Nanobody design against a Peptoniphilus DUF1659 protein

The target was a DUF1659 domain-containing protein from Peptoniphilus, or possibly one domain of it. The site comprised a helical stretch, the loop preceding it and nearby strand residues.

Target sequence: MAYTEKAFGAKLKIDFNGGKSANGKDLVKSKTFKNLNTEAAIENIADVADKLAGLVKFEKTAVKKIVEIEIVEG

Starting nanobody (VHH, 121 residues): QVQLQESGGGLVQPGGSLRLSCAASGRSLRGALTSWFRQAPGKEREFVAVAAFPIGVTFYADSVQGRFTVSRDDAKNTVYLQMNSLKPEDTAVYYCAIDPRYSRGSDARYWGQGTQVTVSA

Backbone model:
Amino acid sequence: MAYTEKAFGAKLKIDFNGGKSANGKDLVKSKTFKNLNTEAAIENIADVADKLAGLVKFEKTAVKKIVEIEIVEG
Amino acid sequence: QVQLQESGGGLVQPGGSLRLSCAASGRSLRGALTSWFRQAPGKEREFVAVAAFPIGVTFYADSVQGRFTVSRDDAKNTVYLQMNSLKPEDTAVYYCAIDPRYSRGSDARYWGQGTQVTVSA
């Protein structure tokens, strides 16, 4: 019996510039989106993230894909 | 040649619901990023909601989060905005827009003509 990895859940997390704190430090504001298609190409995910940032007029600082992986007996 | 036609606006009391429709012709909505904006009198157009259905992502302005939902009917080439728990501050002309495909920069965004939503006691 061999074991394999199966991705079954993904989230998209986008970090934005949150402005400055009272003492001038950069703040980060994040948004997490559930139900990211696990088979979506990374290039398409990045393109969507760029377009979302443009629509909301926030400065994007990071794009993250969070994947849940189940180890299954195959 | 791409045209977007919004409908479903109207007068509603606070706490009520409306469903806006945005029917597209000349281009399929599949693969396009679809968004809703609104503009109240004397204010700039502001973002309401966006959906990238092929990757499963939706995103909403904080002011409407939990009250508004975007959905799509591919057979009708139509996007919907379900608006629940409406407030007087939701009063605006609502516009749908599509950004063609996830590809870079070659196509311009397309806008509808808008539909009026008025929330008044």

All structures and outcomes here were computed predictions, and none was tested experimentally. Numbering runs sequentially along each chain and follows no antibody scheme. Each variant was made from the working design, the best binder up to that point. The starting nanobody could not be placed reliably on the target.

Val50 to Leu, in CDR2, tightened the predicted grip. The binder now took a defined pose, with Leu50 against Leu52 of the target helix. The longer side chain may have fitted this hydrophobic surface better, and the variant became the working design.

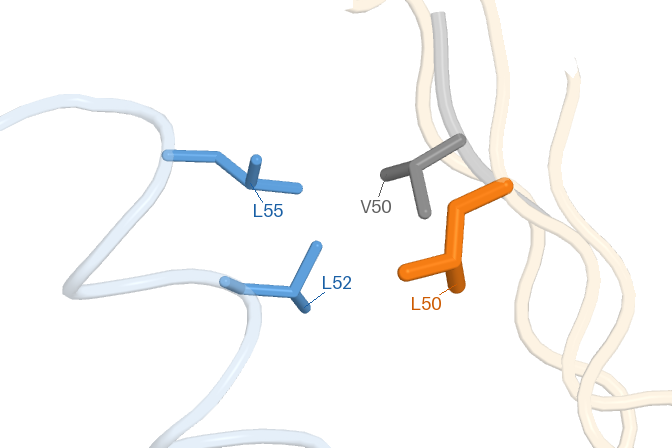
Val50 to Leu beside target Leu52 and Leu55, with the old side chain gray, the new one orange and target residues blue. These views use one predicted model apiece and draw its polar contacts as dashes; the text counts only contacts that most of the models share.

The binder with Phe59 to Met, in CDR2, was predicted to underperform the working design. The ring had lain against target Lys31, Phe33, Leu52, Leu55 and Val56, spanning strand and helix. Methionine lost Leu55 and Val56, suggesting that a narrow, flexible chain could not cover the same patch. Phe59 stayed.

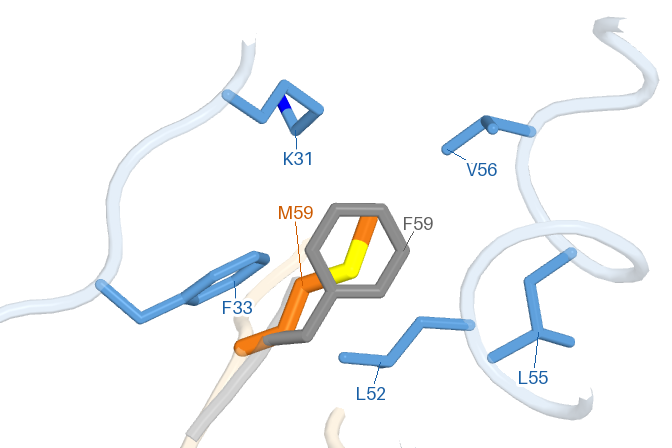
Phe59 to Met among target Lys31, Phe33, Leu52, Leu55 and Val56.

With Val57 to Ile, in CDR2, modelled binding was essentially unaffected. Valine had touched only target Phe33, while isoleucine also reached Leu12 and Leu36. The wider contact brought no evident benefit, and the mutation was set aside.

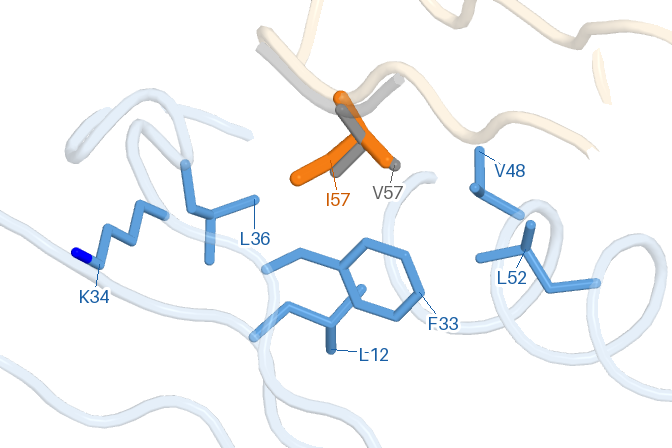
Val57 to Ile near target Leu12, Phe33 and Leu36.

The predicted result of Val57 to Leu and Phe59 to Tyr, with Tyr102 to Val in CDR3, was a loss. No reliable pose remained. Binder Val57 and Phe59 had shared target Phe33, and binder Tyr102 had covered target Asn44, Asp47 and Val48. Burying a hydroxyl or removing a large ring could each have been costly, but the effects could not be separated.

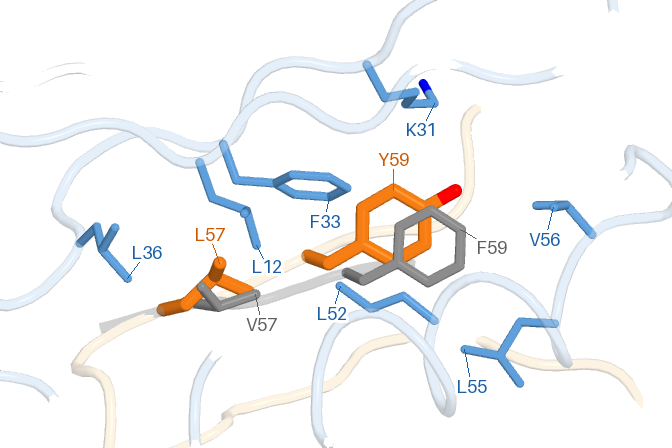
Phe59 to Tyr and Val57 to Leu near target Phe33, Leu36 and Leu52.

Versus the working design, the variant with Leu50 to Val, Ile55 to Val and Ser103 to Arg was expected to be the weaker binder. Its placement became uncertain. Previously, Ile55 in CDR2 had nestled against target Leu36, Ala40, Ile45 and Val48 and paired backbones with Asn37, while Ser103 in CDR3 had made a backbone hydrogen bond to target Lys51. Shortening two hydrophobic side chains, or adding positive charge near a lysine, may have hurt.

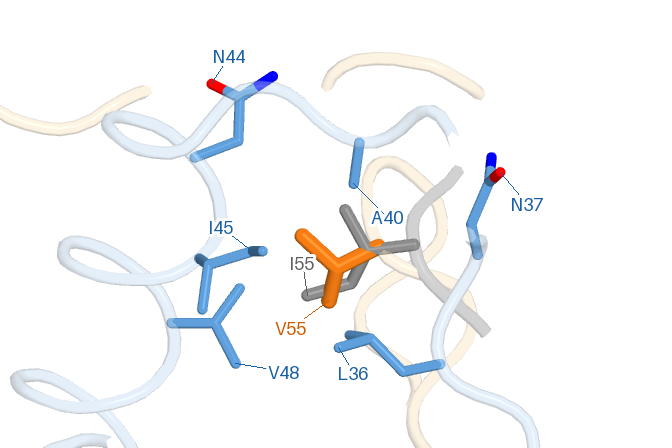
Ile55 to Val near target Leu36, Asn37, Ala40, Ile45 and Val48.

Computed binding of the Ser106 to Pro variant paralleled that of the working design. Neither residue at this CDR3 position made lasting contact with the target. Proline restricts the backbone, which the loop seemed to tolerate, but serine was retained.

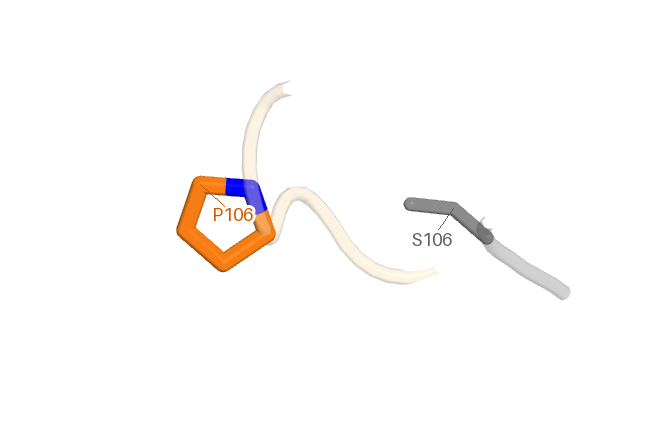
Ser106 to Pro, with the old binder laid onto the new pose and no target residue close enough to draw.

Ala32 to Ser, Leu50 to Val and Gly56 to Asn together loosened the predicted grip. Position 32, in CDR1, stayed off the interface. Binder Asn56 hydrogen-bonded to the backbone of target Asn35, which glycine had only grazed. Binder Val50 touched target Leu52 and Leu55, but binder Phe59 lost the latter. The setback was consistent with a preference for leucine at position 50, although this variant did not isolate it.

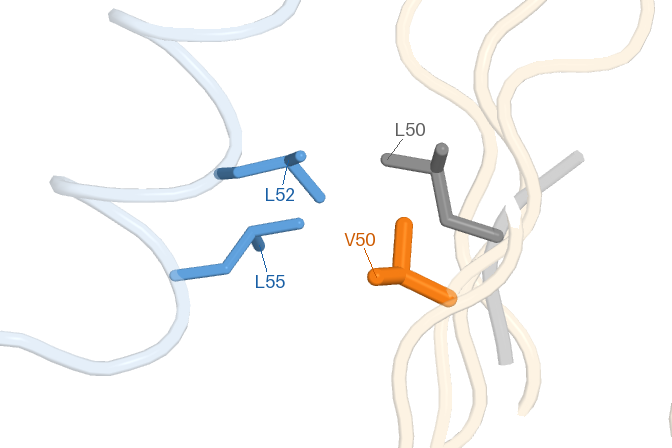
Leu50 to Val beside target Leu52 and Leu55.

The binder with Thr58 to Leu, Phe59 to Leu and Tyr102 to His fell short of the working design in predicted binding. Position 58, in CDR2, still only brushed target Phe33, and Leu59 held just target Phe33 and Leu52. His102 replaced the tyrosine's packing with a backbone hydrogen bond to target Asp47. Framework Phe37 gained target Leu55, which apparently did not offset the reduced coverage.

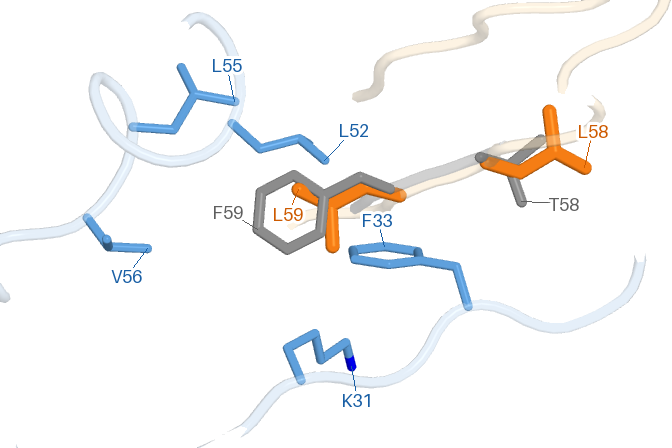
Phe59 to Leu and Thr58 to Leu near target Lys31, Phe33 and Leu52.

With Arg109 to Asp, in CDR3, predicted binding was about the same. Neither side chain engaged the target steadily, which may be why reversing the charge mattered little. Binder Phe59 lost target Leu55 without apparent cost. Arg109 was kept.

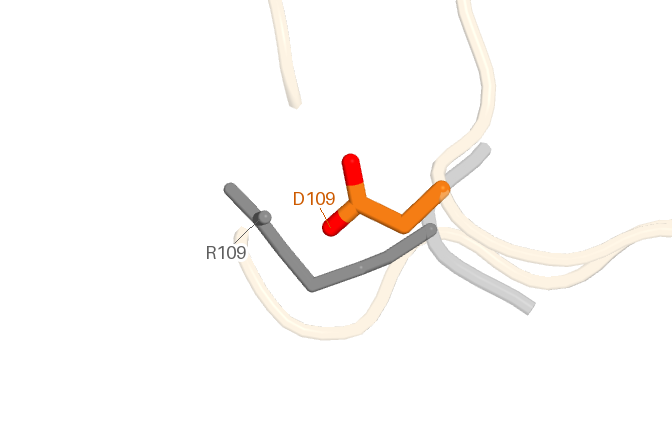
Arg109 to Asp, with no target residue close enough to draw.

The computed result of Ile55 to Arg, Thr58 to Ser and Phe59 to Tyr was a large loss. The binder no longer had a dependable pose. Ile55 and Phe59 had both occupied largely nonpolar patches of the target, where a charge or hydroxyl would probably have shed water without finding a good partner. No single mutation could be blamed.

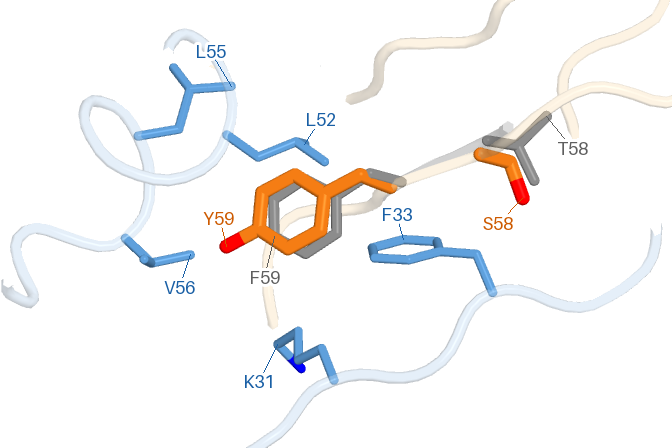
Phe59 to Tyr and Thr58 to Ser, laid onto the earlier design's pose near target Phe33, Leu52 and Val56.

Versus the working design, the Arg104 to His variant was predicted to be about an equally good binder. This CDR3 arginine had rested on target Asp50 and formed a salt bridge with it, whereas histidine made no persistent contact. The bridge may have contributed little, as is common when water competes for the charges. Arg104 remained.

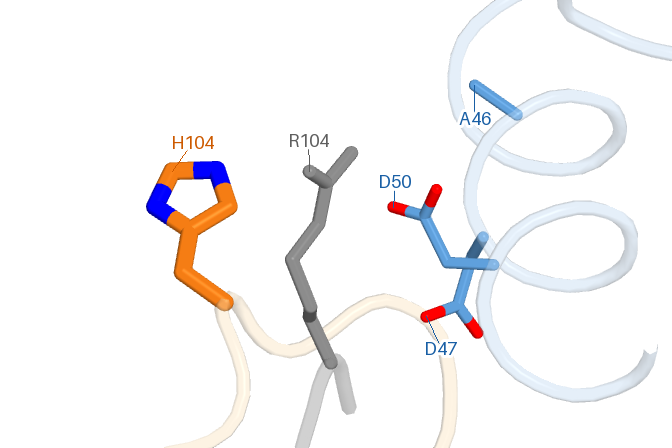
Arg104 to His near target Ala46, Asp47 and Asp50.

Modelled binding with Ala52 to Ser, in CDR2, was on a par with the working design. Alanine had sat against target Val48, which serine only skimmed. Binder Tyr102 gained a backbone hydrogen bond to target Asp47, while binder Phe59 lost target Val56. These shifts may have cancelled, and the mutation was not adopted.

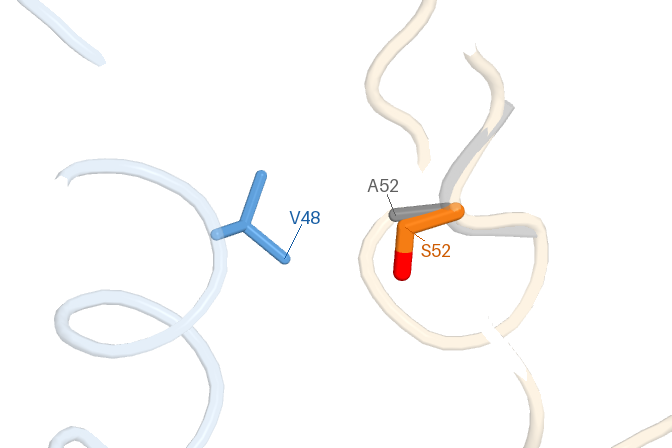
Ala52 to Ser beside target Val48.

Pro54 to Ser in CDR2, with Gly105 to Phe and Ser106 to Pro in CDR3, tightened the predicted grip. Ser54 preserved the backbone hydrogen bond to target Asn37, and positions 105 and 106 had no stable contacts before or after, so contacts did not explain the gain. Exchanging glycine and proline residues may have altered loop flexibility, although Pro106 alone had been neutral. All three mutations were carried forward.

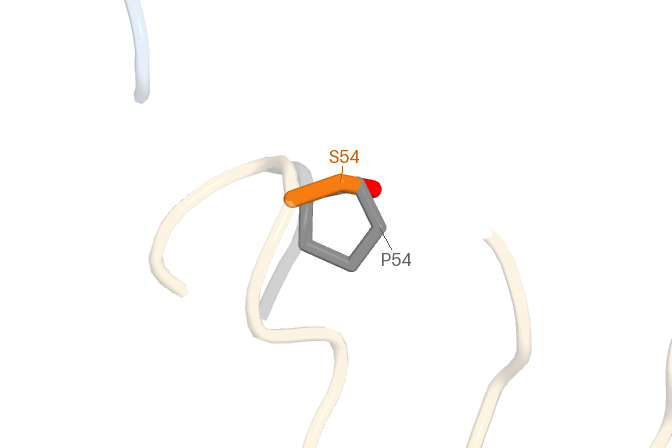
Pro54 to Ser, with no target residue close enough to draw.

The binder with Leu50 to Asp was predicted to underperform the working design by a wide margin. Leucine had covered target Leu52, and with aspartate no reliable pose was found. Burying a carboxylate against that hydrophobic residue was the likely penalty, and Leu50 stayed.

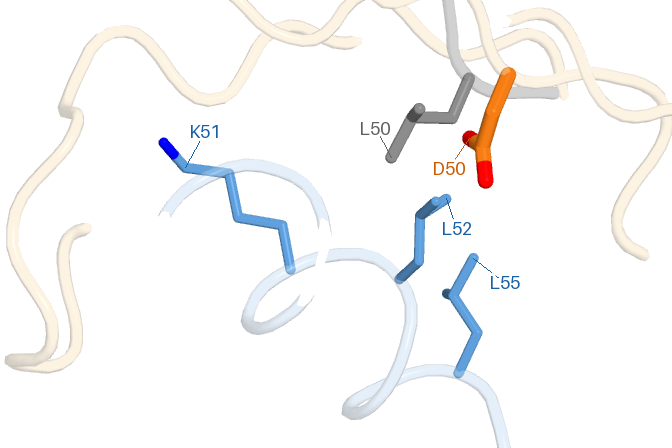
Leu50 to Asp near target Lys51, Leu52 and Leu55.

With Thr58 to Ile, computed binding was better. Both residues only grazed target Phe33, and binder Ile55 lost target Leu36, so the contacts offered no explanation. Isoleucine kept threonine's branched shape while dropping its hydroxyl. Ile58 joined the working design.

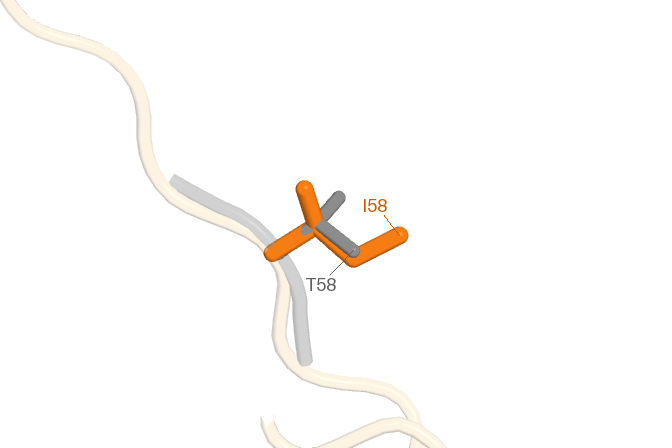
Thr58 to Ile, with no target residue close enough to draw.

The predicted result of Ile55 to Leu and Val57 to Ile, with Ala108 to Pro in CDR3, was a gain. Binder Leu55 kept target Ala40, Asn44 and the Asn37 backbone bond but gave up Ile45 and Val48. Binder Ile57 added target Leu12 and Leu36 to Phe33 and Val48, and position 108 came into light contact with target Lys51. Binder Phe37, Leu50 and Arg104 picked up target Leu55, Lys51 and Asp47, respectively, while binder Phe59 lost target Leu55 and binder Tyr102 lost target Asp47. Since Ile57 alone had been neutral earlier, the benefit may have depended on its partners or the changed background. All three mutations were kept.

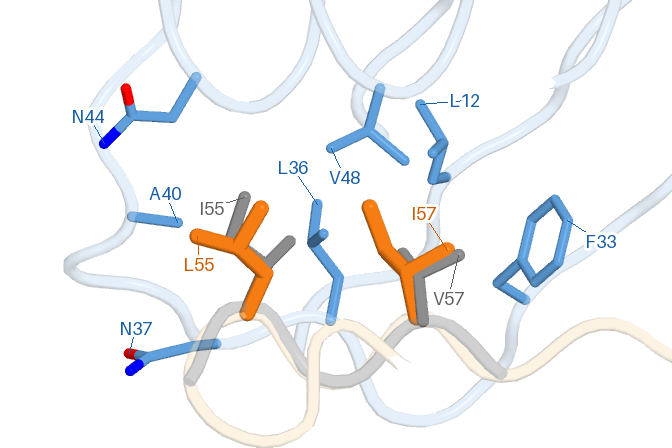
Ile55 to Leu and Val57 to Ile near target Leu12, Phe33, Leu36, Asn37, Ala40 and Asn44.

Versus the working design, the variant with Leu50 to Ile, Phe59 to Ser and Pro106 to Glu was expected to be a far weaker binder. Ile50 kept target Leu52 and traded Lys51 for Leu55, while Ser59 retained only target Phe33. Glu106 lost the contact that proline had by then made with target Leu55. Binder Arg104 and Phe105 lost their backbone hydrogen bonds to target Lys51, and Arg104 also left target Asp47. Binder Ala52 and Leu55 gained target Val48, apparently to little avail. Removing the Phe59 ring was a plausible cause, though it was not isolated here.

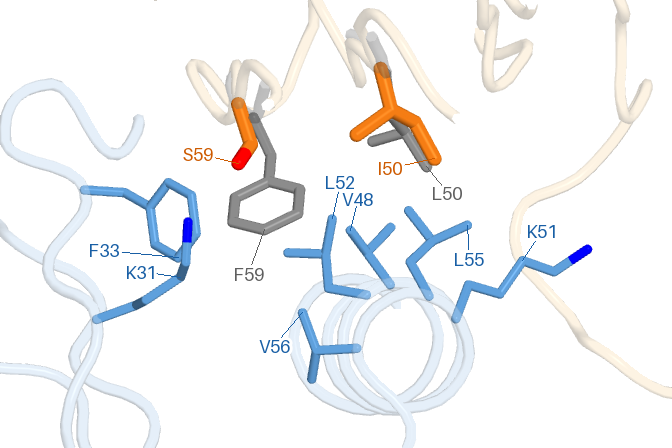
Phe59 to Ser and Leu50 to Ile near target Phe33, Lys51, Leu52 and Leu55.

The best design overall was: QVQLQESGGGLVQPGGSLRLSCAASGRSLRGALTSWFRQAPGKEREFVALAAFSLGIIFYADSVQGRFTVSRDDAKNTVYLQMNSLKPEDTAVYYCAIDPRYSRFPDPRYWGQGTQVTVSA

It carried Val50 to Leu, Pro54 to Ser, Ile55 to Leu, Val57 to Ile, Thr58 to Ile, Gly105 to Phe, Ser106 to Pro and Ala108 to Pro. Its predicted binding was far better than that of the start, with moderate confidence in the modelled interface.

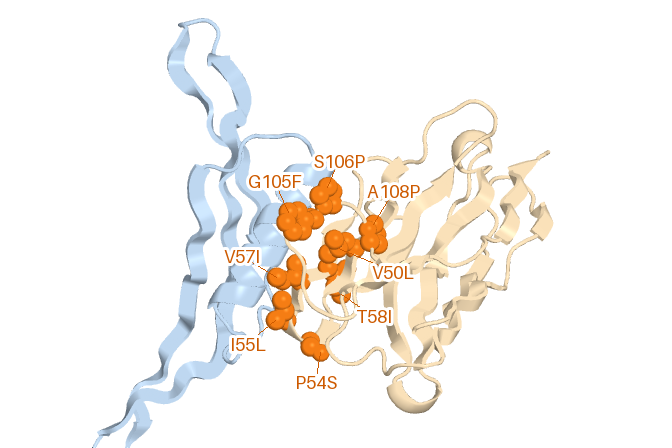
The final complex, with the target pale blue, the binder pale orange and side chains that differ from the start as orange spheres.

The predictions favored a hydrophobic CDR2 face over target Phe33, Val48 and Leu52. The clearest preferences were leucine at binder position 50 and phenylalanine at 59. Aliphatic side chains suited binder positions 55 and 57, and isoleucine helped at 58 for reasons the contacts left open. Around this core, binder positions 54 and 55 made backbone hydrogen bonds to target Asn37, and binder Phe37, Phe47 and Pro106 covered target Leu55. In CDR3, Tyr102 lay on target Asn44 and Val48, while an Asp99 salt bridge and backbone bonds from positions 104 and 105 held target Lys51, though these contacts were not tested individually.

The predictions argued against aspartate at binder position 50 and against replacing Phe59. Variants with arginine at 55 or smaller residues at 102 also fared worse, but always carried other mutations. Single substitutions at binder positions 52, 104 and 109 made little difference, and extra contacts alone did not guarantee better predicted binding.